User: The target is Antirepressor protein: MAPDQQQVLLIEGYNALAAKVKRLEEEYPIMPRQNQQLNRFRLFRIIDVLGGKDSNAYKNKHVRAKVQRAFAKDYKEFFEVDIYANTPRGSYKKALGFISDWLPSFEVGAEIRELNKKEI

The starting binder is: MKPLTIEEVLERPSGDFLQRIRSIYGPEAYRRVERRIRARGSQITDEELDNILFEVQLEAEEERQ

Predicted starting complex, target first:
Amino acid sequence: MAPDQQQVLLIEGYNALAAKVKRLEEEYPIMPRQNQQLNRFRLFRIIDVLGGKDSNAYKNKHVRAKVQRAFAKDYKEFFEVDIYANTPRGSYKKALGFISDWLPSFEVGAEIRELNKKEI
Amino acid sequence: MKPLTIEEVLERPSGDFLQRIRSIYGPEAYRRVERRIRARGSQITDEELDNILFEVQLEAEEERQ
């Protein structure tokens, strides 16, 4: 084997190993710092969906719990995880987007709107 | 998902979030979580745990404002 062919094989082996290491890292759970950031974004997203801290829907503990449960179900099904902390590390940016774009079902949304109509 | 004992909850990756609640919001917020978990009896589901963590986090954020 010529020396330049040996060098090509070494570079290709390095690149294959580097790709495998990256894939393994992406399959690990998010770091605790990332989980804390996602949990904070989730908290504020759910408050926003309810209509803010001054809204009737936010003040209604049963509706808050319903919205939180609906979010948890949708998130965990989408990422195929049992707990938020197990979100794949490679999915961190996707998780941010999911939280930002999440909306409750039509029925839960209607309940929120009806509660919030009573404020003039 | 199967019900969990309190010890199993503390040993999960979500146990790291419990320690962060203590770190960020102080030992009283941690005690609120523990007290509410124990009020469910000897076991708790993931759904119940998520609701407890969410509600305690909300309370702690309001107290910081």
């Amino acid at each position: 084997m010529a020396p330049d062919q040996q060098q090509v094989l070494l570079i290709e082996g390095y690149n294959a190993l580097a790709a495998k290491v990256k894939r393994l890292e992406e399959e690990y759970p998010i770091m605790p710092r990332q989980n804390q950031q996602l949990n904070r974004f989730r908290l504020f997203r759910i408050i926003d969906v309810l209509g803010g801290k001054d809204s009737n829907a936010y003040k209604n503990k049963h509706v808050r719990a319903k919205v939180q449960r609906a979010f948890a179900k949708d998130y965990k099904e989408f990422f195929e995880v049992d707990i938020y902390a197990n979100t794949p590390r490679g999915s961190y940016k996707k998780a941010l987007g999911f939280i930002s774009d999440w909306l409750p079902s039509f029925e839960v949304g209607a309940e929120i709107r009806e509660l919030n109509k009573k404020e003039i | 998902m199967k019900p969990l004992t309190i010890e199993e909850v503390l040993e999960r990756p979500s146990g790291d979030f419990l320690q962060r609640i203590r770190s960020i919001y102080g030992p009283e917020a941690y005690r609120r979580v523990e007290r509410r978990i124990r009020a469910r009896g000897s076991q708790i589901t993931d759904e119940e745990l998520d609701n407890i963590l969410f509600e305690v986090q909300l309370e702690a954020e309001e107290e910081r404002q």

Reply: All structures and binding outcomes here are computed predictions, not measurements.

User: The first design changes the binder's asparagine 51 to aspartate, glutamine 57 to tyrosine and glutamine 65 to aspartate. Gln57 rests on target Leu43; the others only graze the target. Is this worth keeping?

Reply: No, predicted binding declines sharply. No reliable pose emerges to single out a cause, and the starting binder remains the baseline.

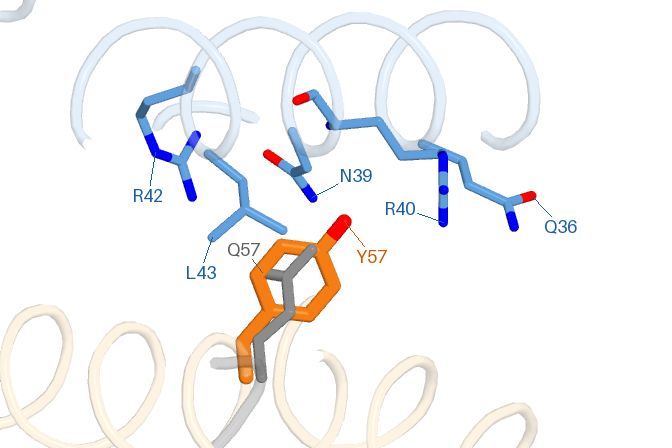
Glutamine 57 to tyrosine near target Asn39 and Leu43, with the old side chain gray, the new orange and target residues blue. Each close-up shows one of several predicted models, with close polar atoms joined by dashes; the discussion ignores those that don't recur across predictions.

User: Binder Leu49, in helix 4, has no stable target contact. Does leucine 49 to alanine at least equal the baseline?

Reply: Yes, it roughly matches it in predicted binding. Alanine makes no lasting contact either, suggesting the larger side chain is dispensable. The baseline stays.

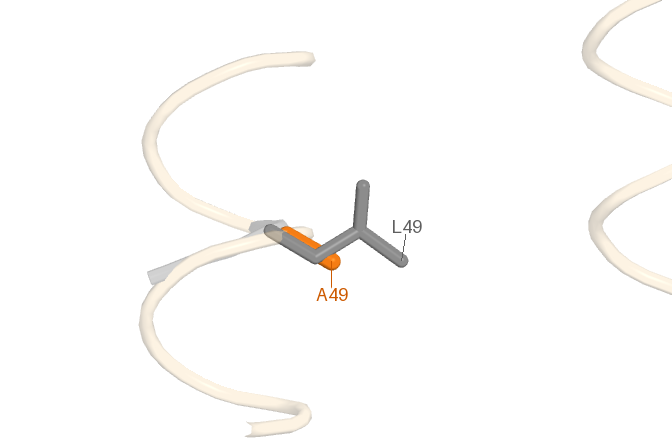
Leucine 49 to alanine, with no target residue close enough to draw.

User: Binder Asp46 skims the target, while Phe54 nestles against target Leu43, Ile46, Arg64 and Gln68. Do aspartate 46 to tyrosine and phenylalanine 54 to arginine tighten or loosen binding?

Reply: They loosen it greatly in the prediction, leaving no dependable pose. Arginine plausibly suits that greasy patch beside positive Arg64 poorly, though either replacement could be responsible.

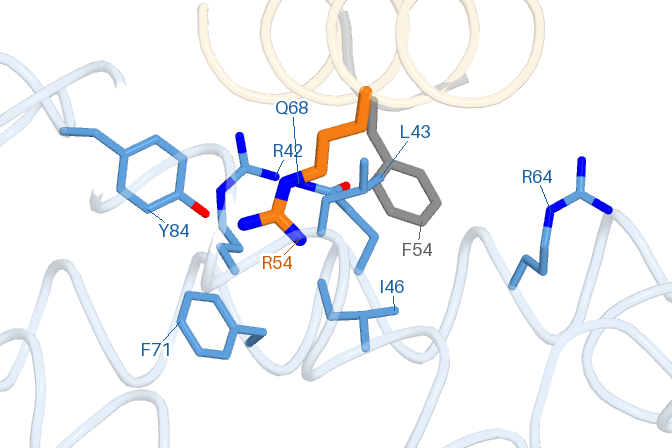
Phenylalanine 54 to arginine, overlaid on the earlier pose, near target Leu43, Ile46 and Arg64.

User: Binder Arg12, in a loop, brushes target Ile83. With arginine 12 to tryptophan, does the design bind less well?

Reply: Yes, less well, as modelled. The pose is uncertain, and that faint original contact doesn't explain the loss.

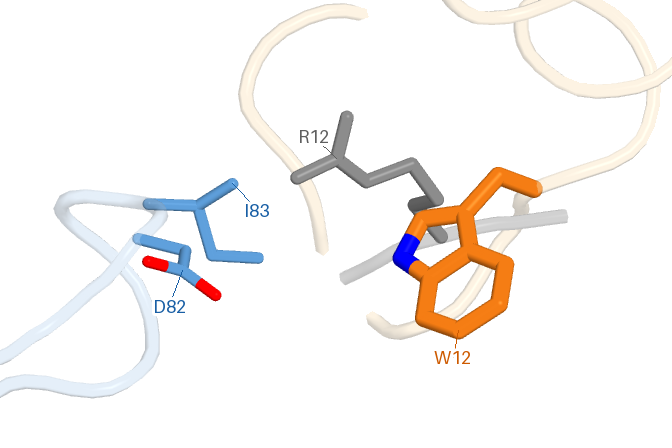
Arginine 12 to tryptophan near target Asp82 and Ile83.

User: Next come phenylalanine 17 to glutamate, arginine 20 to alanine and aspartate 46 to glutamate. In helix 2, Phe17 touches target Asn39 and Arg20 hydrogen-bonds to target Gln36; Asp46 is peripheral. Is this a gain-of-binding design?

Reply: Yes, the predicted gain is large, making it the new baseline. The new side chains hardly touch the target, but the binder shifts, bringing its Ile24 and Tyr25 against target Asn39. Losing bulk on helix 2 may permit a better fit, though no replacement is isolated.

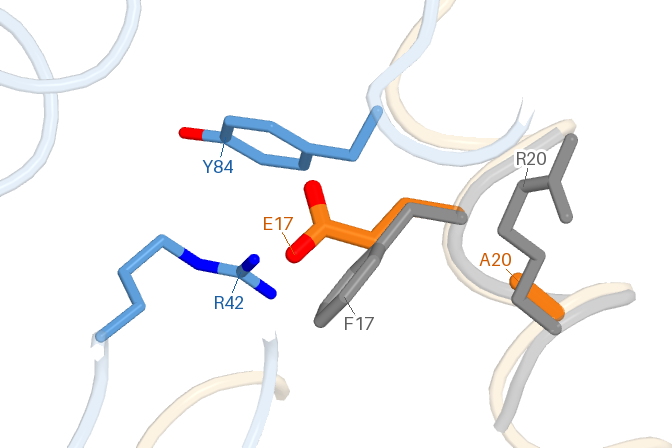
Phenylalanine 17 to glutamate and arginine 20 to alanine near target Arg42 and Tyr84, with the old binder overlaid on the new pose.

User: Binder Asn51 now hydrogen-bonds to target Lys61 and Arg64, Gln57 to Asn39, and Phe54 fills the Leu43 patch. What is the verdict on asparagine 51 to aspartate, phenylalanine 54 to leucine and glutamine 57 to glutamate?

Reply: Unfavorable; predicted binding goes far down. Asp51 pairs with target Arg69 and Glu57 preserves glutamine's contacts, but Leu54 loses target Leu43, Ile46, Ile47 and Tyr58. That lost hydrophobic packing is the likeliest cause.

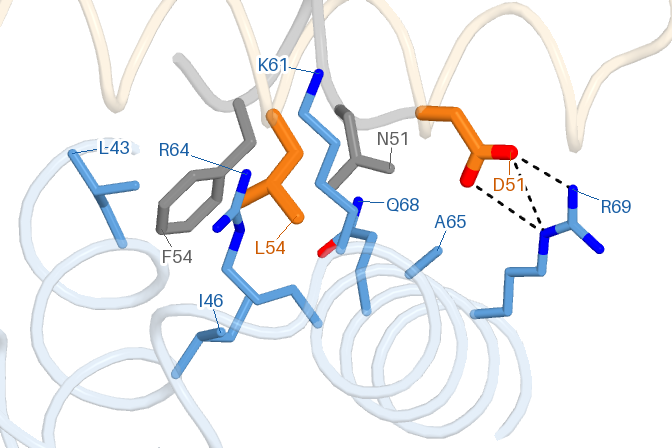
Phenylalanine 54 to leucine and asparagine 51 to aspartate near target Leu43, Arg64 and Arg69.

User: Binder Glu55 forms salt bridges with target Lys61 and Arg64, and Glu62 with Lys53. Are glutamate 55 to tryptophan and glutamate 62 to tyrosine worth adopting?

Reply: No, computed binding declines steeply. Trp55 only grazes target Tyr58, while Tyr62 hydrogen-bonds to Lys53. Neutral rings probably cannot replace the charge pairing.

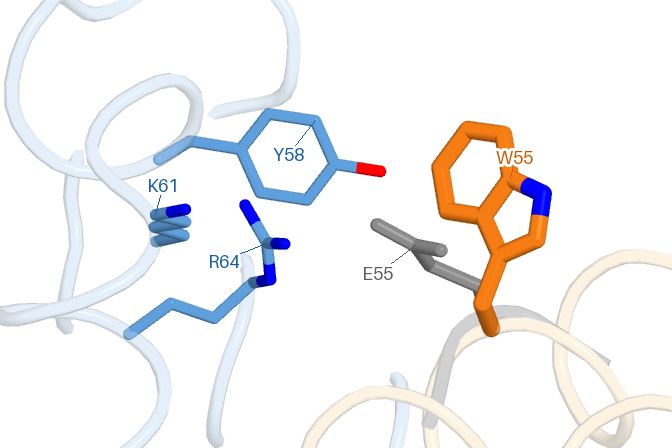
Glutamate 55 to tryptophan near target Tyr58, Lys61 and Arg64.

User: Consider phenylalanine 54 to tyrosine, glutamate 61 to lysine and arginine 64 to lysine. Besides Phe54's packing, binder Glu61 pairs with target Arg40, and binder Arg64 skims target Gln36. Does this hold level with the baseline?

Reply: No, it is predicted to fall far short, without a trustworthy pose. A hydroxyl may suit the greasy patch badly, or Lys61 may repel target Arg40.

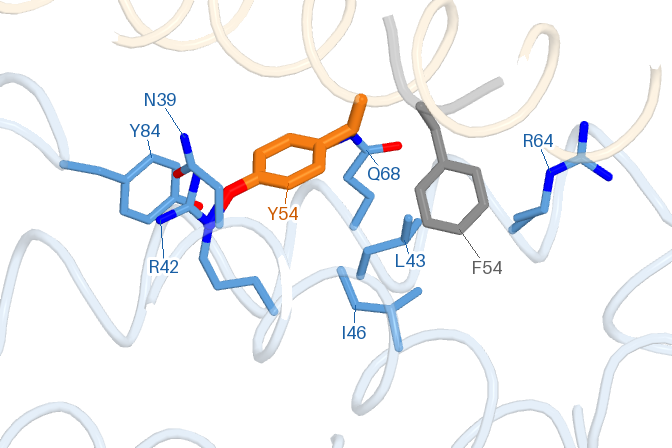
Phenylalanine 54 to tyrosine near target Leu43, Ile46 and Arg64.

User: Binder Asp16 brushes target Ile83, and Glu61 has its Arg40 bridge. Is binding tighter or looser with aspartate 16 to leucine and glutamate 61 to asparagine?

Reply: Seemingly neither, by prediction, so the baseline stays. In a shifted pose, Leu16 meets target Ala85 and Asn61 meets Leu43, perhaps offsetting the lost bridge.

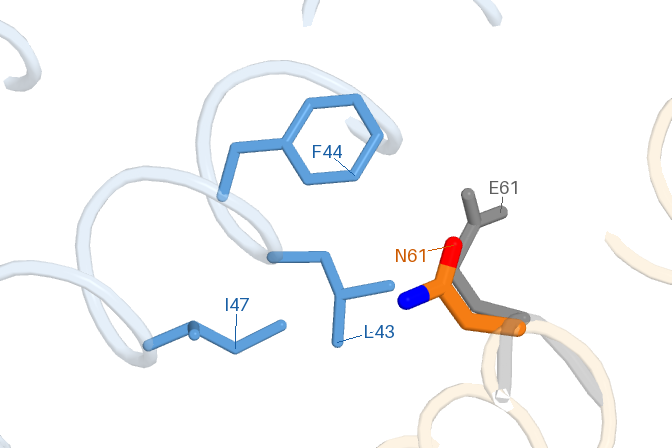
Glutamate 61 to asparagine near target Leu43, Phe44 and Ile47, with the old binder overlaid on the new pose.

User: Binder Glu7 has no lasting contact, and Asn51 bonds to target Lys61 and Arg64. Do glutamate 7 to alanine and asparagine 51 to aspartate weaken binding?

Reply: No, this design is expected to bind better and becomes the baseline. Ala7 stays clear, while Asp51 hydrogen-bonds to target Gln68 and pairs with Arg69 as the binder shifts. That charge match may help, although it is not isolated here, and earlier designs carrying it lost ground alongside other replacements.

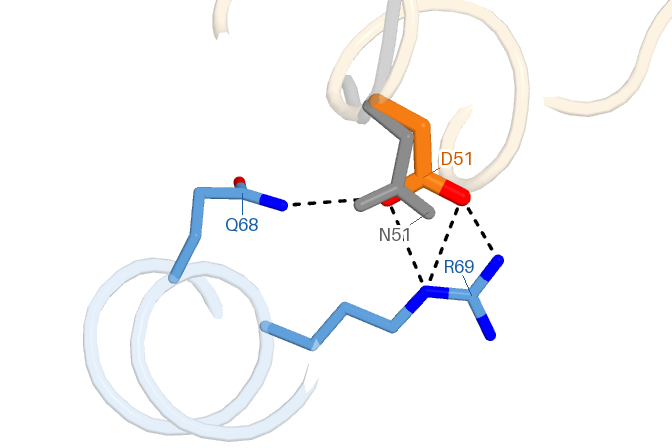
Asparagine 51 to aspartate near target Gln68 and Arg69, with the old binder overlaid on the new pose.

User: Binder Leu10, in helix 1, has no stable target contact. Does leucine 10 to tyrosine count as a gain?

Reply: Yes, it gains predicted binding and is carried forward. Tyr10 makes no steady contact either, but binder Arg12 now touches target Pro29 and hydrogen-bonds to Asn86 and the Ala85 backbone. The effect seems indirect, perhaps through positioning the loop.

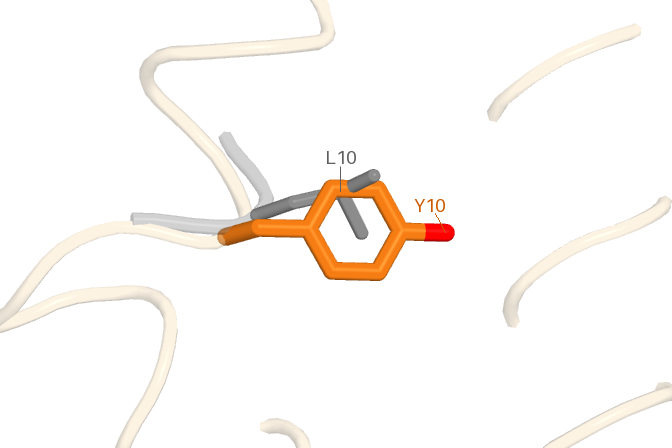
Leucine 10 to tyrosine, with no target residue close enough to draw.

User: Binder Ile24 lies against target Gln36, Asn39 and Arg40, and Asp50 pairs with Lys76. How do you judge isoleucine 24 to histidine with aspartate 50 to threonine?

Reply: Unfavorably; modelled binding drops a long way. His24 retains only Gln36, Thr50 loses the salt bridge, and binder Arg12 loses its hold. Any of these could contribute.

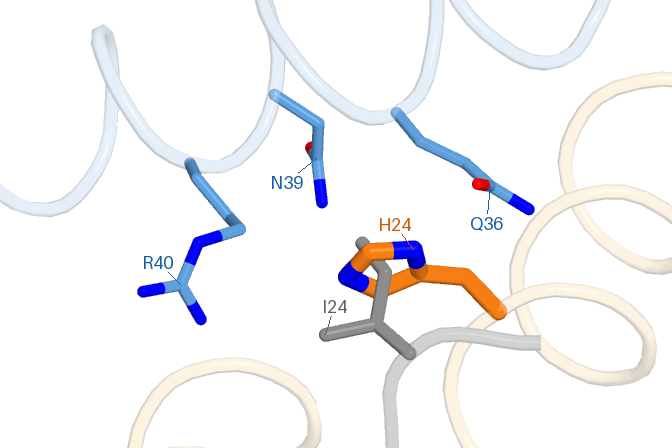
Isoleucine 24 to histidine near target Gln36, Asn39 and Arg40.

User: Binder Pro13 sits on target Ile83 and Asn86, while Glu17 now bonds to Asn35, Arg42 and the Ala85 backbone. Would proline 13 to alanine with glutamate 17 to leucine be worth keeping?

Reply: No, predicted binding declines markedly. Ala13 scarcely reaches target Ile83, and Leu17 merely rests on Asn39. Leucine cannot make glutamate's polar bonds, which probably contributes.

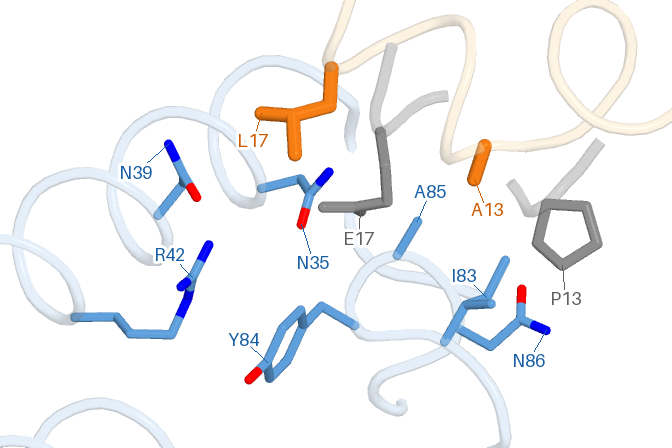
Glutamate 17 to leucine and proline 13 to alanine near target Asn35, Arg42 and Ile83.

User: Binder Arg12 holds target Pro29, Ala85 and Asn86, and Glu55 pairs with target Arg64. Do arginine 12 to tyrosine and glutamate 55 to methionine measure up to the baseline?

Reply: No, they fall far short in the prediction. The pose shifts, Tyr12 lies on target Asp82 and Ile83, and Met55 loses the bridge. Both positions seem to prefer their charged residues.

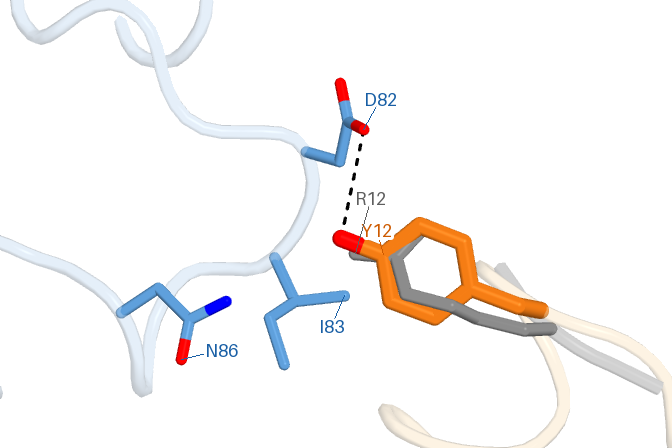
Arginine 12 to tyrosine near target Asp82, Ile83 and Asn86, with the old binder overlaid on the new pose.

User: Binder Ile24 contacts target Gln36, Asn39 and Arg40, and Asp51 engages Gln68 and Arg69. Do isoleucine 24 to leucine and aspartate 51 to asparagine tighten or loosen binding?

Reply: They loosen it, going by the prediction. The binder shifts, Leu24 trades target Arg40 for Asn35, and Asn51 returns to target Lys61 and Arg64. Losing the Arg69 bridge may matter, though leucine's shape could too.

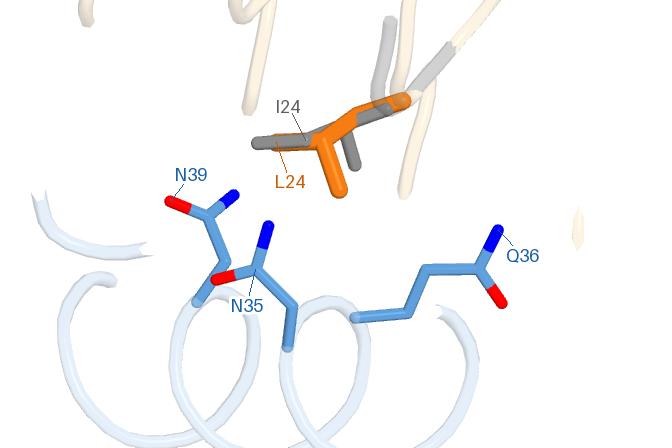
Isoleucine 24 to leucine near target Asn35, Gln36 and Asn39, with the old binder overlaid on the new pose.

User: Binder Val33 has no steady contact, while Glu47 and Asp51 both meet target Arg69. With valine 33 to alanine, glutamate 47 to aspartate and aspartate 51 to asparagine, does the design bind less well?

Reply: Yes, much less well, as computed. Ala33 and the shorter Asp47 make no lasting contact, and Asn51 only skims the target. Releasing Arg69 is a plausible cause, though Ala33 might also disturb the fold.

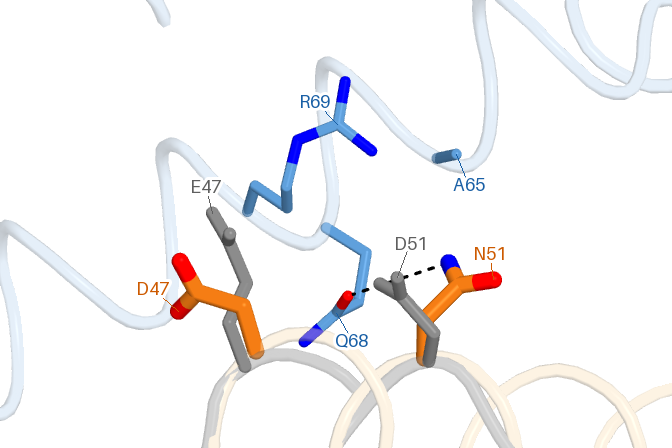
Aspartate 51 to asparagine and glutamate 47 to aspartate near target Ala65, Gln68 and Arg69.

User: Which design is best overall, and what does this target want?

Reply: The best carries Ala7, Tyr10, Glu17, Ala20, Glu46 and Asp51, and is predicted to bind far better than the start: MKPLTIAEVYERPSGDELQAIRSIYGPEAYRRVERRIRARGSQITEEELDDILFEVQLEAEEERQ

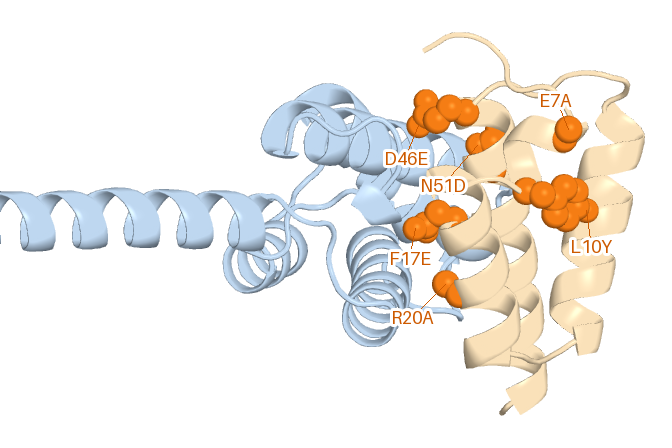
The final complex, with the target pale blue, the binder pale orange and side chains that differ from the start as orange spheres.

The predictions favor a hydrophobic center on binder helix 4, with Phe54 and Leu58 against the target's Leu43 patch. Around it they favor acidic side chains: binder Glu46 and Asp50 for target Lys76, Glu47 and Asp51 for Arg69, and Glu55 for Arg64. Elsewhere, they favor binder Glu17 by target Arg42, branched Ile24 by Asn39, and Arg12 and Pro13 along target Ile83 to Asn86, apparently supported by Tyr10.

They disfavor aromatics at binder position 12, smaller or more polar residues at 54, and removing charge at 17, 50, 51 or 55, while 16, 49 and 61 look more tolerant. Most replacements come in groups, so these individual preferences remain inferences.